Minibinder variants against flagellar protein FliT

The target was the flagellar protein FliT from Ramlibacter.

Target sequence: MASGDKESPLRYYLALEGASREMLEAARSGDWDTVCRLEGACAVVIARLRRLNESQPLSDGEQPERLRILRAILVNDAEIRRIAGPGAESMERERGWPGPNITLH

Starting binder: SLSDKEKIENLKELDKVAYEVLGDPKMSKKEMKKKIEKVIKNFEPEVAELLLKLLNEIFDGPYGFGRTALRRFFTIAARA

The two are predicted to dock like this:
Amino acid sequence: MASGDKESPLRYYLALEGASREMLEAARSGDWDTVCRLEGACAVVIARLRRLNESQPLSDGEQPERLRILRAILVNDAEIRRIAGPGAESMERERGWPGPNITLH
Amino acid sequence: SLSDKEKIENLKELDKVAYEVLGDPKMSKKEMKKKIEKVIKNFEPEVAELLLKLLNEIFDGPYGFGRTALRRFFTIAARA
């Protein structure tokens, strides 16, 4: 019943966690170009994850790892926001941060 | 424990609230926060708790409230 690793929603959650850690490291180093690039890449992964969850949802045994990953991402993103602070608007202007319609995919 | 269909429906409702809140320049901060909280409360409890903390930081925190911060909230919440 298990698909290959490429089709598992958990693989996409793990990729998002990795990107979240890279974004936090970049933010701490002041490398906002990398933060924005990774955010854009995450939008594509999120859209694919939403579609895959509809057809191949995680098992009950996999839900704890999903929740751990989501918590880690939210903590990292909150810290990135604190580091960015007054600079968030500059980042939006330069990088075209995603609007609501990107999150709908 | 939420079913997969409930999680999908919660994200669709979040998207609807995002359009409503970001598209109405006359909506008060209090009304914005209330509408967003109502959707988030339907998420898994651990996720809802974290999102509510982030929401409070945006609305009441030291970094200032604005449309940019609110758009970031919605993009972050979409990862749930």

All structures and binding effects described here were inferred by computation, not observed.

The first design introduced T75N into helix 4 of the binder, where threonine grazed target E39. Its predicted affinity roughly matched that of the starting binder, which remained the baseline, the design to which further mutations were applied. Asparagine brushed target E39 and I46, while nearby contacts were both gained and lost. One small polar residue apparently served as well as another.

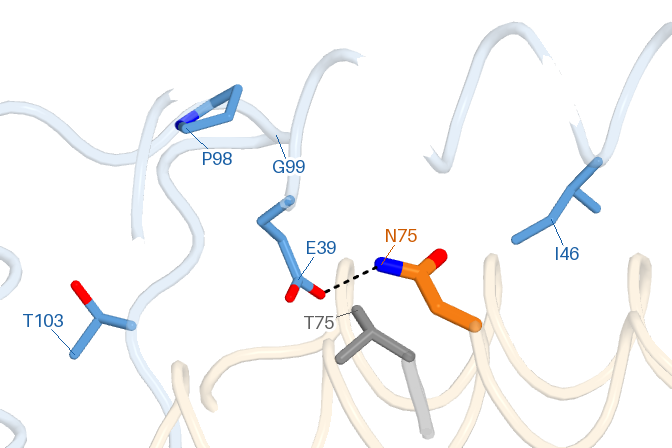
T75N near target E39 and I46, with the old side chain gray, the new one orange and target residues blue. Here and below, any dashes link polar atoms that lie close in one sampled model; the text follows the consensus of the predictions, so the two can differ.

The mutation V47P replaced a helix 3 valine that lightly touched target L67 and L70. According to the model, it likely diminished binding. The variant could not be placed reliably on the target; proline, which lacks a backbone amide hydrogen, may have disturbed the helix.

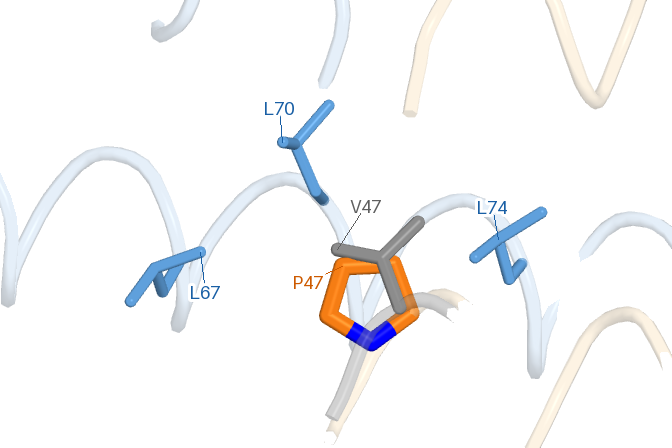
V47P laid onto the baseline pose, near target L67, L70 and L74.

In E46Q + Y63E + R72L, binder E46 had no steady partner, the loop residue Y63 lay against target R82, and R72 in helix 4 rested on target W97. With these mutations, the complex was expected to form less readily. No dependable structure emerged. Losing either contact could have mattered, but the effects were inseparable.

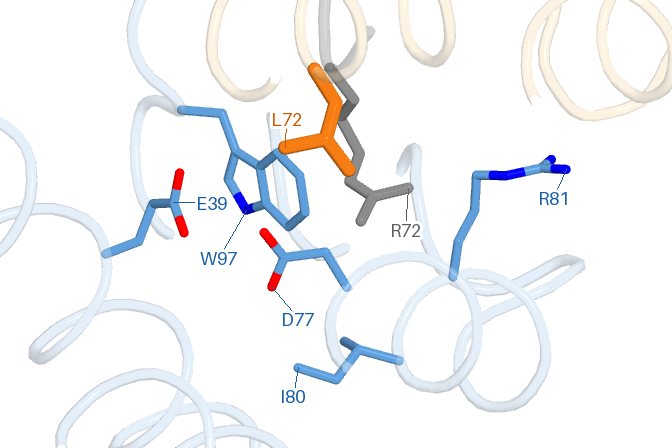
R72L laid onto the baseline pose, near target E39, D77 and W97.

The next design was D15H + F74N + A78R. Binder D15 in helix 1 formed a salt bridge with target R50 and touched target L104; in helix 4, F74 had no steady contact and A78 skimmed target I46 and R50. Next to the baseline, this variant was predicted to bind worse, and its placement was uncertain. Removing an acid and adding a base near target R50 may have been unfavorable, as may losing the phenylalanine from the binder's fold.

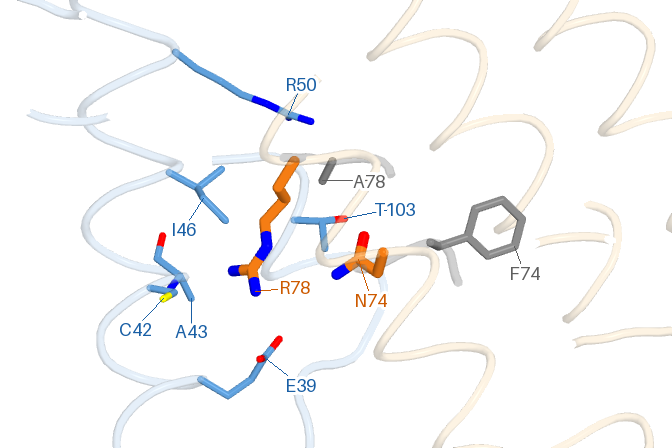
A78R and F74N laid onto the baseline pose, near target E39, I46 and R50.

A18Y enlarged a helix 1 alanine that just reached target P100. Computed affinity decreased relative to the baseline. No new contacts could be trusted, though the ring may have been too bulky beside this target loop.

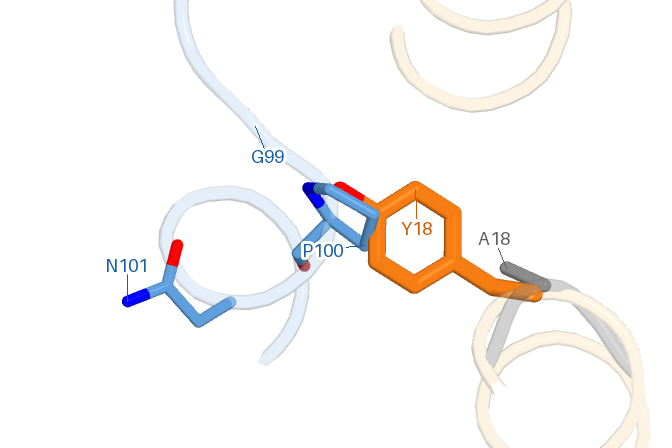
A18Y laid onto the baseline pose, near target G99, P100 and N101.

I76R changed a helix 4 isoleucine seated against target L74 and D77. The model indicated that it likely weakened binding, and gave no reliable arrangement. Despite the nearby acid, the position seemed to need a compact hydrophobic side chain.

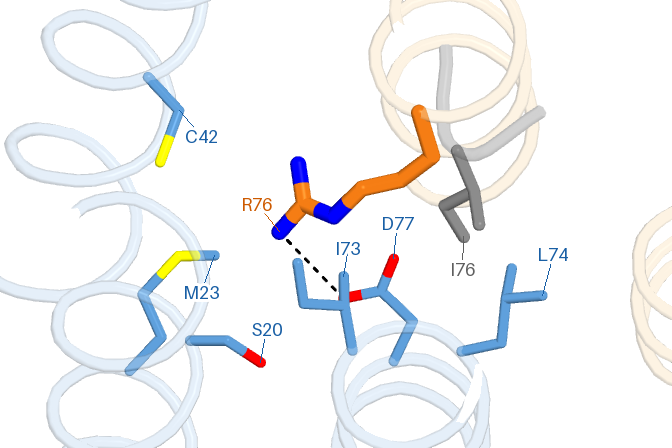
I76R with target I73, L74 and D77.

E44D + I76Y + A80Y altered the same isoleucine and two binder loop residues that held target R66, E44 by a salt bridge and A80 by a backbone hydrogen bond. The complex was predicted to form less readily, with its geometry unresolved. Crowding at position 76 would fit the previous result, but either loop mutation could also have contributed.

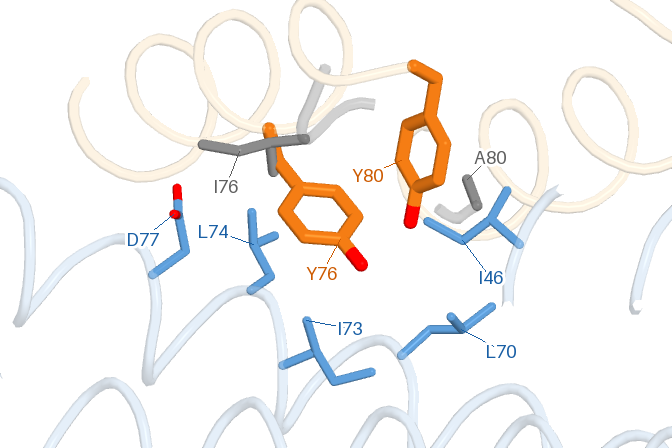
I76Y and A80Y with target I46, L70, I73, L74 and D77.

L50M exchanged a helix 3 leucine that lay against target R71 and L74. Compared with the baseline, the variant bound worse in the model and had no well-defined placement. Since methionine is also hydrophobic, leucine's branched shape may have been what mattered.

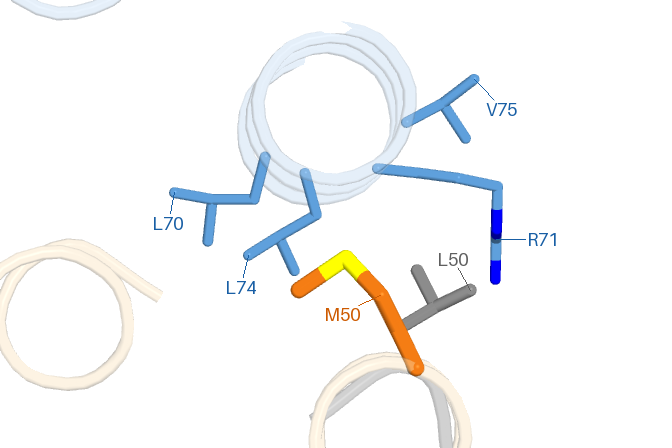
L50M laid onto the baseline pose, near target L70, R71 and L74.

E57T replaced the helix 3 glutamate that formed a salt bridge with target R81. Predicted affinity fell relative to the baseline. The structure was uncertain, but a short, neutral threonine could not have kept that charge pair, a plausible cause of the decline.

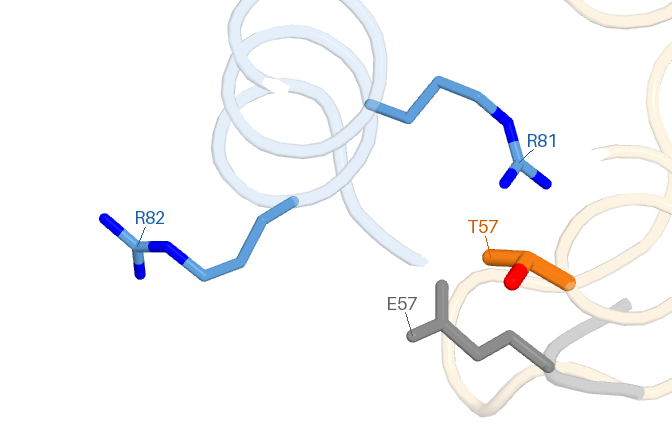
E57T with target R81 and R82.

V47A + L50N + I58A changed three hydrophobic residues of helix 3. Binder V47 grazed target L67 and L70, L50 rested on target R71 and L74, and I58 brushed target R81. By the model's account, the combination likely diminished binding. No credible complex resulted. Stripping nonpolar surface from this helix was a possible cause, though no single mutation could be blamed.

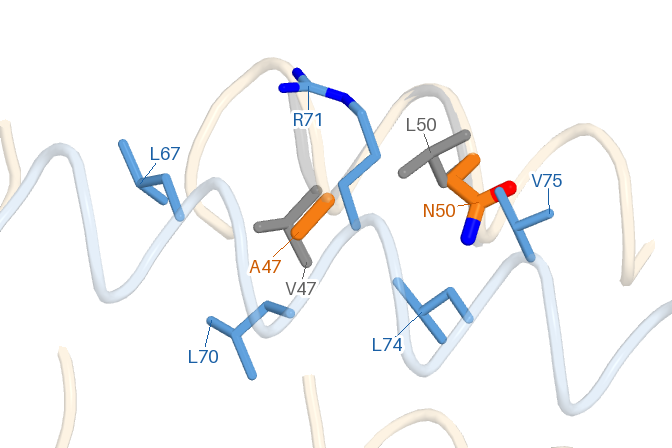
L50N and V47A laid onto the baseline pose, near target L67, L70, R71 and L74.

R79L, still made on the starting binder, replaced a helix 4 arginine that formed a salt bridge with target E39 and lay across target I46 and I73. With this mutation, the complex was predicted to form far more readily, and the design became the baseline. Leucine settled against target Y13, I46 and L70, with a backbone hydrogen bond to Y13. Binder Y63 gained contact with target R81 and binder T75 with target A43, while binder R71 lost its salt bridge to target E92. The largely nonpolar patch probably suited leucine better than a charged group, which is costly to withdraw from water.

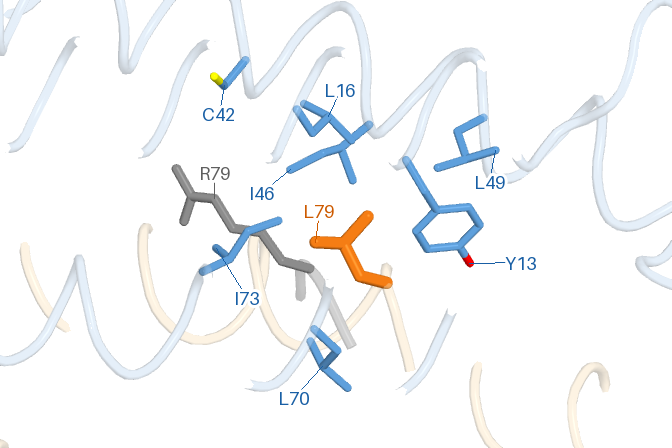
R79L with target Y13, L16, I46, L70 and I73.

L11I + L50I + L79K replaced three binder leucines: L11 in helix 1 against target R50, L50 against target R71 and L74, and the new L79 among target Y13, I46 and L70. Next to the baseline, the variant was expected to bind far worse, and it could not be positioned with confidence. Returning a charge to position 79 was a likely contributor, although the isoleucines may also have fitted poorly.

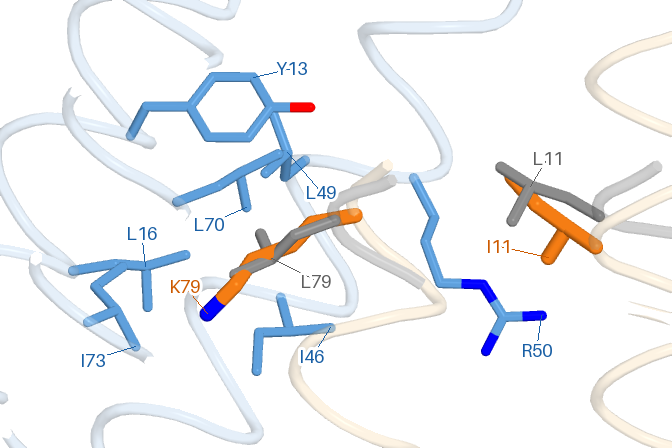
L79K and L11I with target Y13, I46, R50 and L70.

I58E put an acid in place of the helix 3 isoleucine at the edge of target R81. Modelled affinity decreased relative to the baseline. The glutamate nevertheless lay against R81 and formed a salt bridge with it, so the contacts did not explain the result. Isoleucine may have helped support the binder's own fold.

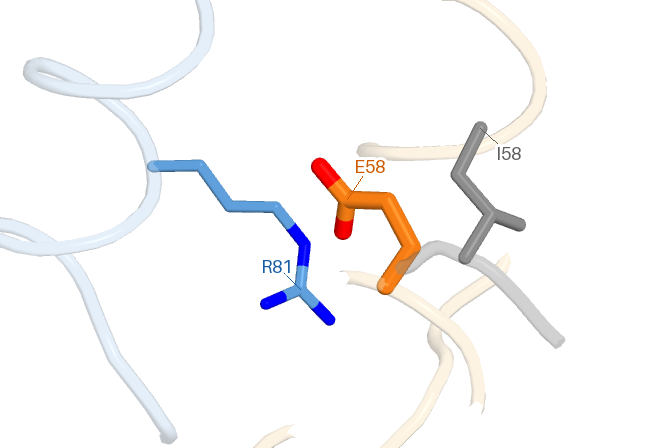
I58E with target R81.

L50Y placed an aromatic ring where the binder's leucine met target R71 and L74. The calculation suggested that it likely reduced binding. Tyrosine kept both partners, and binder T75 gained contact with target I46, leaving no evident loss at the interface. Together with L50M, this suggested a preference for leucine's particular size and shape.

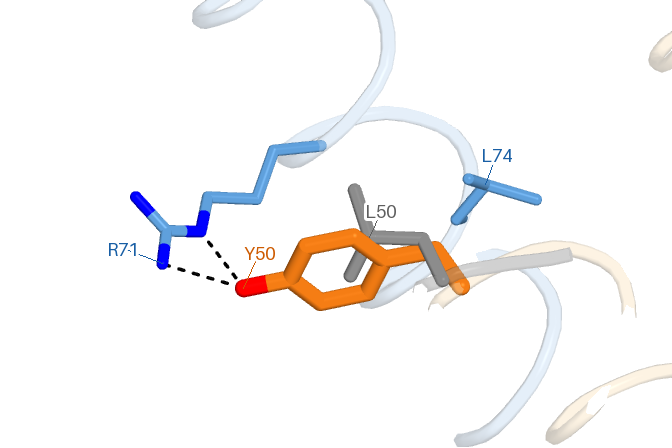
L50Y with target R71 and L74.

In K7A + Y63E + L79P, binder K7 in helix 1 had hydrogen-bonded to target Q63 while lying near the like-charged target R66. Binder Y63 had covered target R81, R82, G85 and P86, and L79 had occupied the patch at target Y13. The complex was predicted to form far less readily, and no trustworthy structure was obtained. Proline may have distorted helix 4 and vacated that patch, but the loss of the tyrosine ring or the lysine could also have counted.

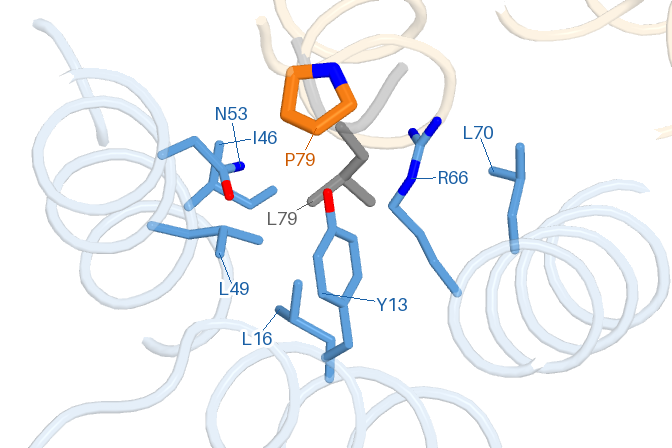
L79P with target Y13, L16, I46 and L70.

L54R changed a helix 3 leucine in only slight contact with target L74 and D77. Compared with the baseline, the variant was predicted to bind far better, and L54R was carried forward with R79L. Arginine lay along target L74 and A78 and formed a salt bridge with target D77. Binder R72 also gained a salt bridge to target E39, binder L50 traded target L74 for L67, and binder L79 lost target L70. Arginine probably suited this site because its long stem could cover nonpolar surface while its tip reached the acid.

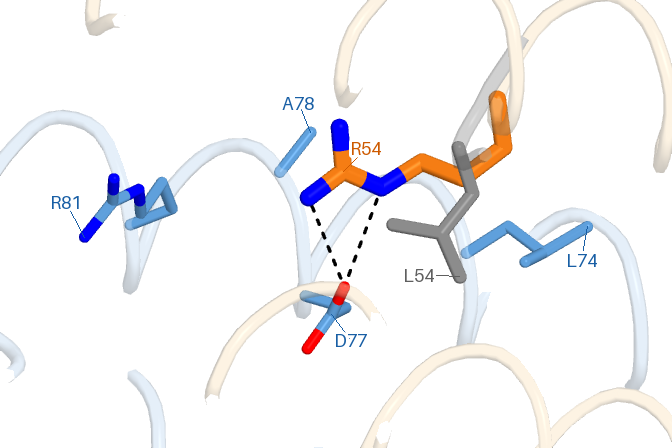
L54R with target L74, D77, A78 and R81.

V47D + G66S + T75L altered three binder residues with only glancing contacts: V47 with target R66, L67 and L70, the loop residue G66 with target R81 and E89, and T75 with target I46. Predicted affinity increased relative to the baseline, and all three mutations were kept. Binder D47 touched target L70 and formed a salt bridge with target R66, which binder E44 gave up. Binder L75 lay against target E39 and A43, while S66 stayed at the margin. The new charge pair and the larger nonpolar side chain may both have helped, but neither was tested alone.

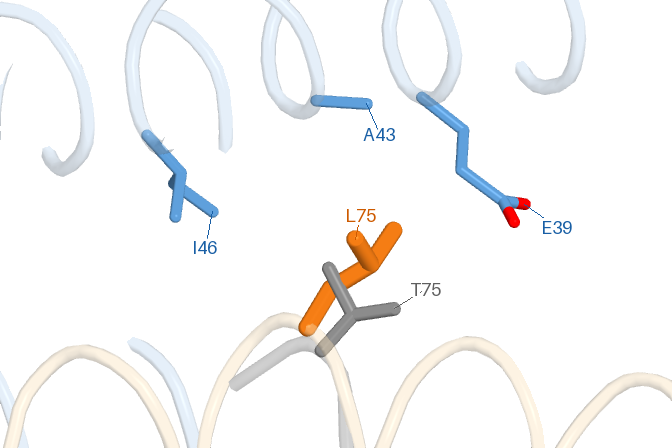
T75L with target E39, A43 and I46.

The best design overall carried V47D + L54R + G66S + T75L + R79L. It was predicted to bind far better than the starting binder, with a confidently modelled interface.

Final binder: SLSDKEKIENLKELDKVAYEVLGDPKMSKKEMKKKIEKVIKNFEPEDAELLLKRLNEIFDGPYGFSRTALRRFFLIAALA

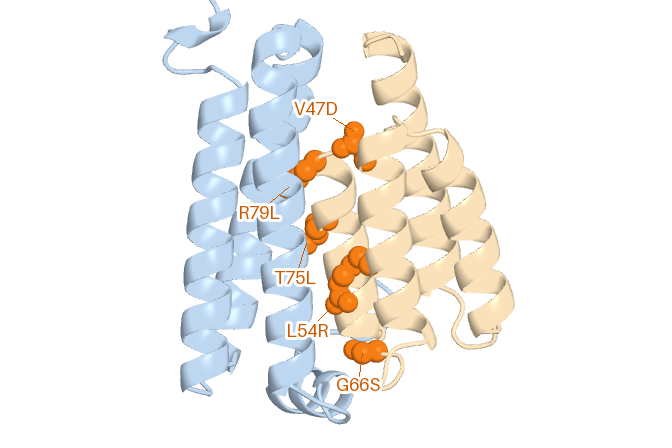
The final complex, with the target pale blue, the binder pale orange and side chains that differ from the start as orange spheres.

The predictions favored a binder that met FliT chiefly through helices 3 and 4. The clearest preferences were leucine at position 79, which finally rested on target Y13 and L16, and arginine at 54, paired with target D77. Binder L50, L51 and I76 covered the nonpolar face formed by target L67, L70, I73 and L74, and binder L75 lay against target A43. Complementary charges surrounded this center: binder D15 with target R50, binder D47 with target R66, and binder R71 and R72 with target E39. Binder Y63 lay against target R81 and R82, and glutamate was preferred to threonine at 57.

The predictions disfavored a positive charge at binder positions 76 or 79, methionine or tyrosine at 50, proline at 47, tyrosine at 18 and glutamate at 58. A salt bridge alone was a poor guide to predicted affinity, which rose when R79L removed one and fell when I58E added one. Charge appeared to be favored where it reached a partner without costing hydrophobic packing.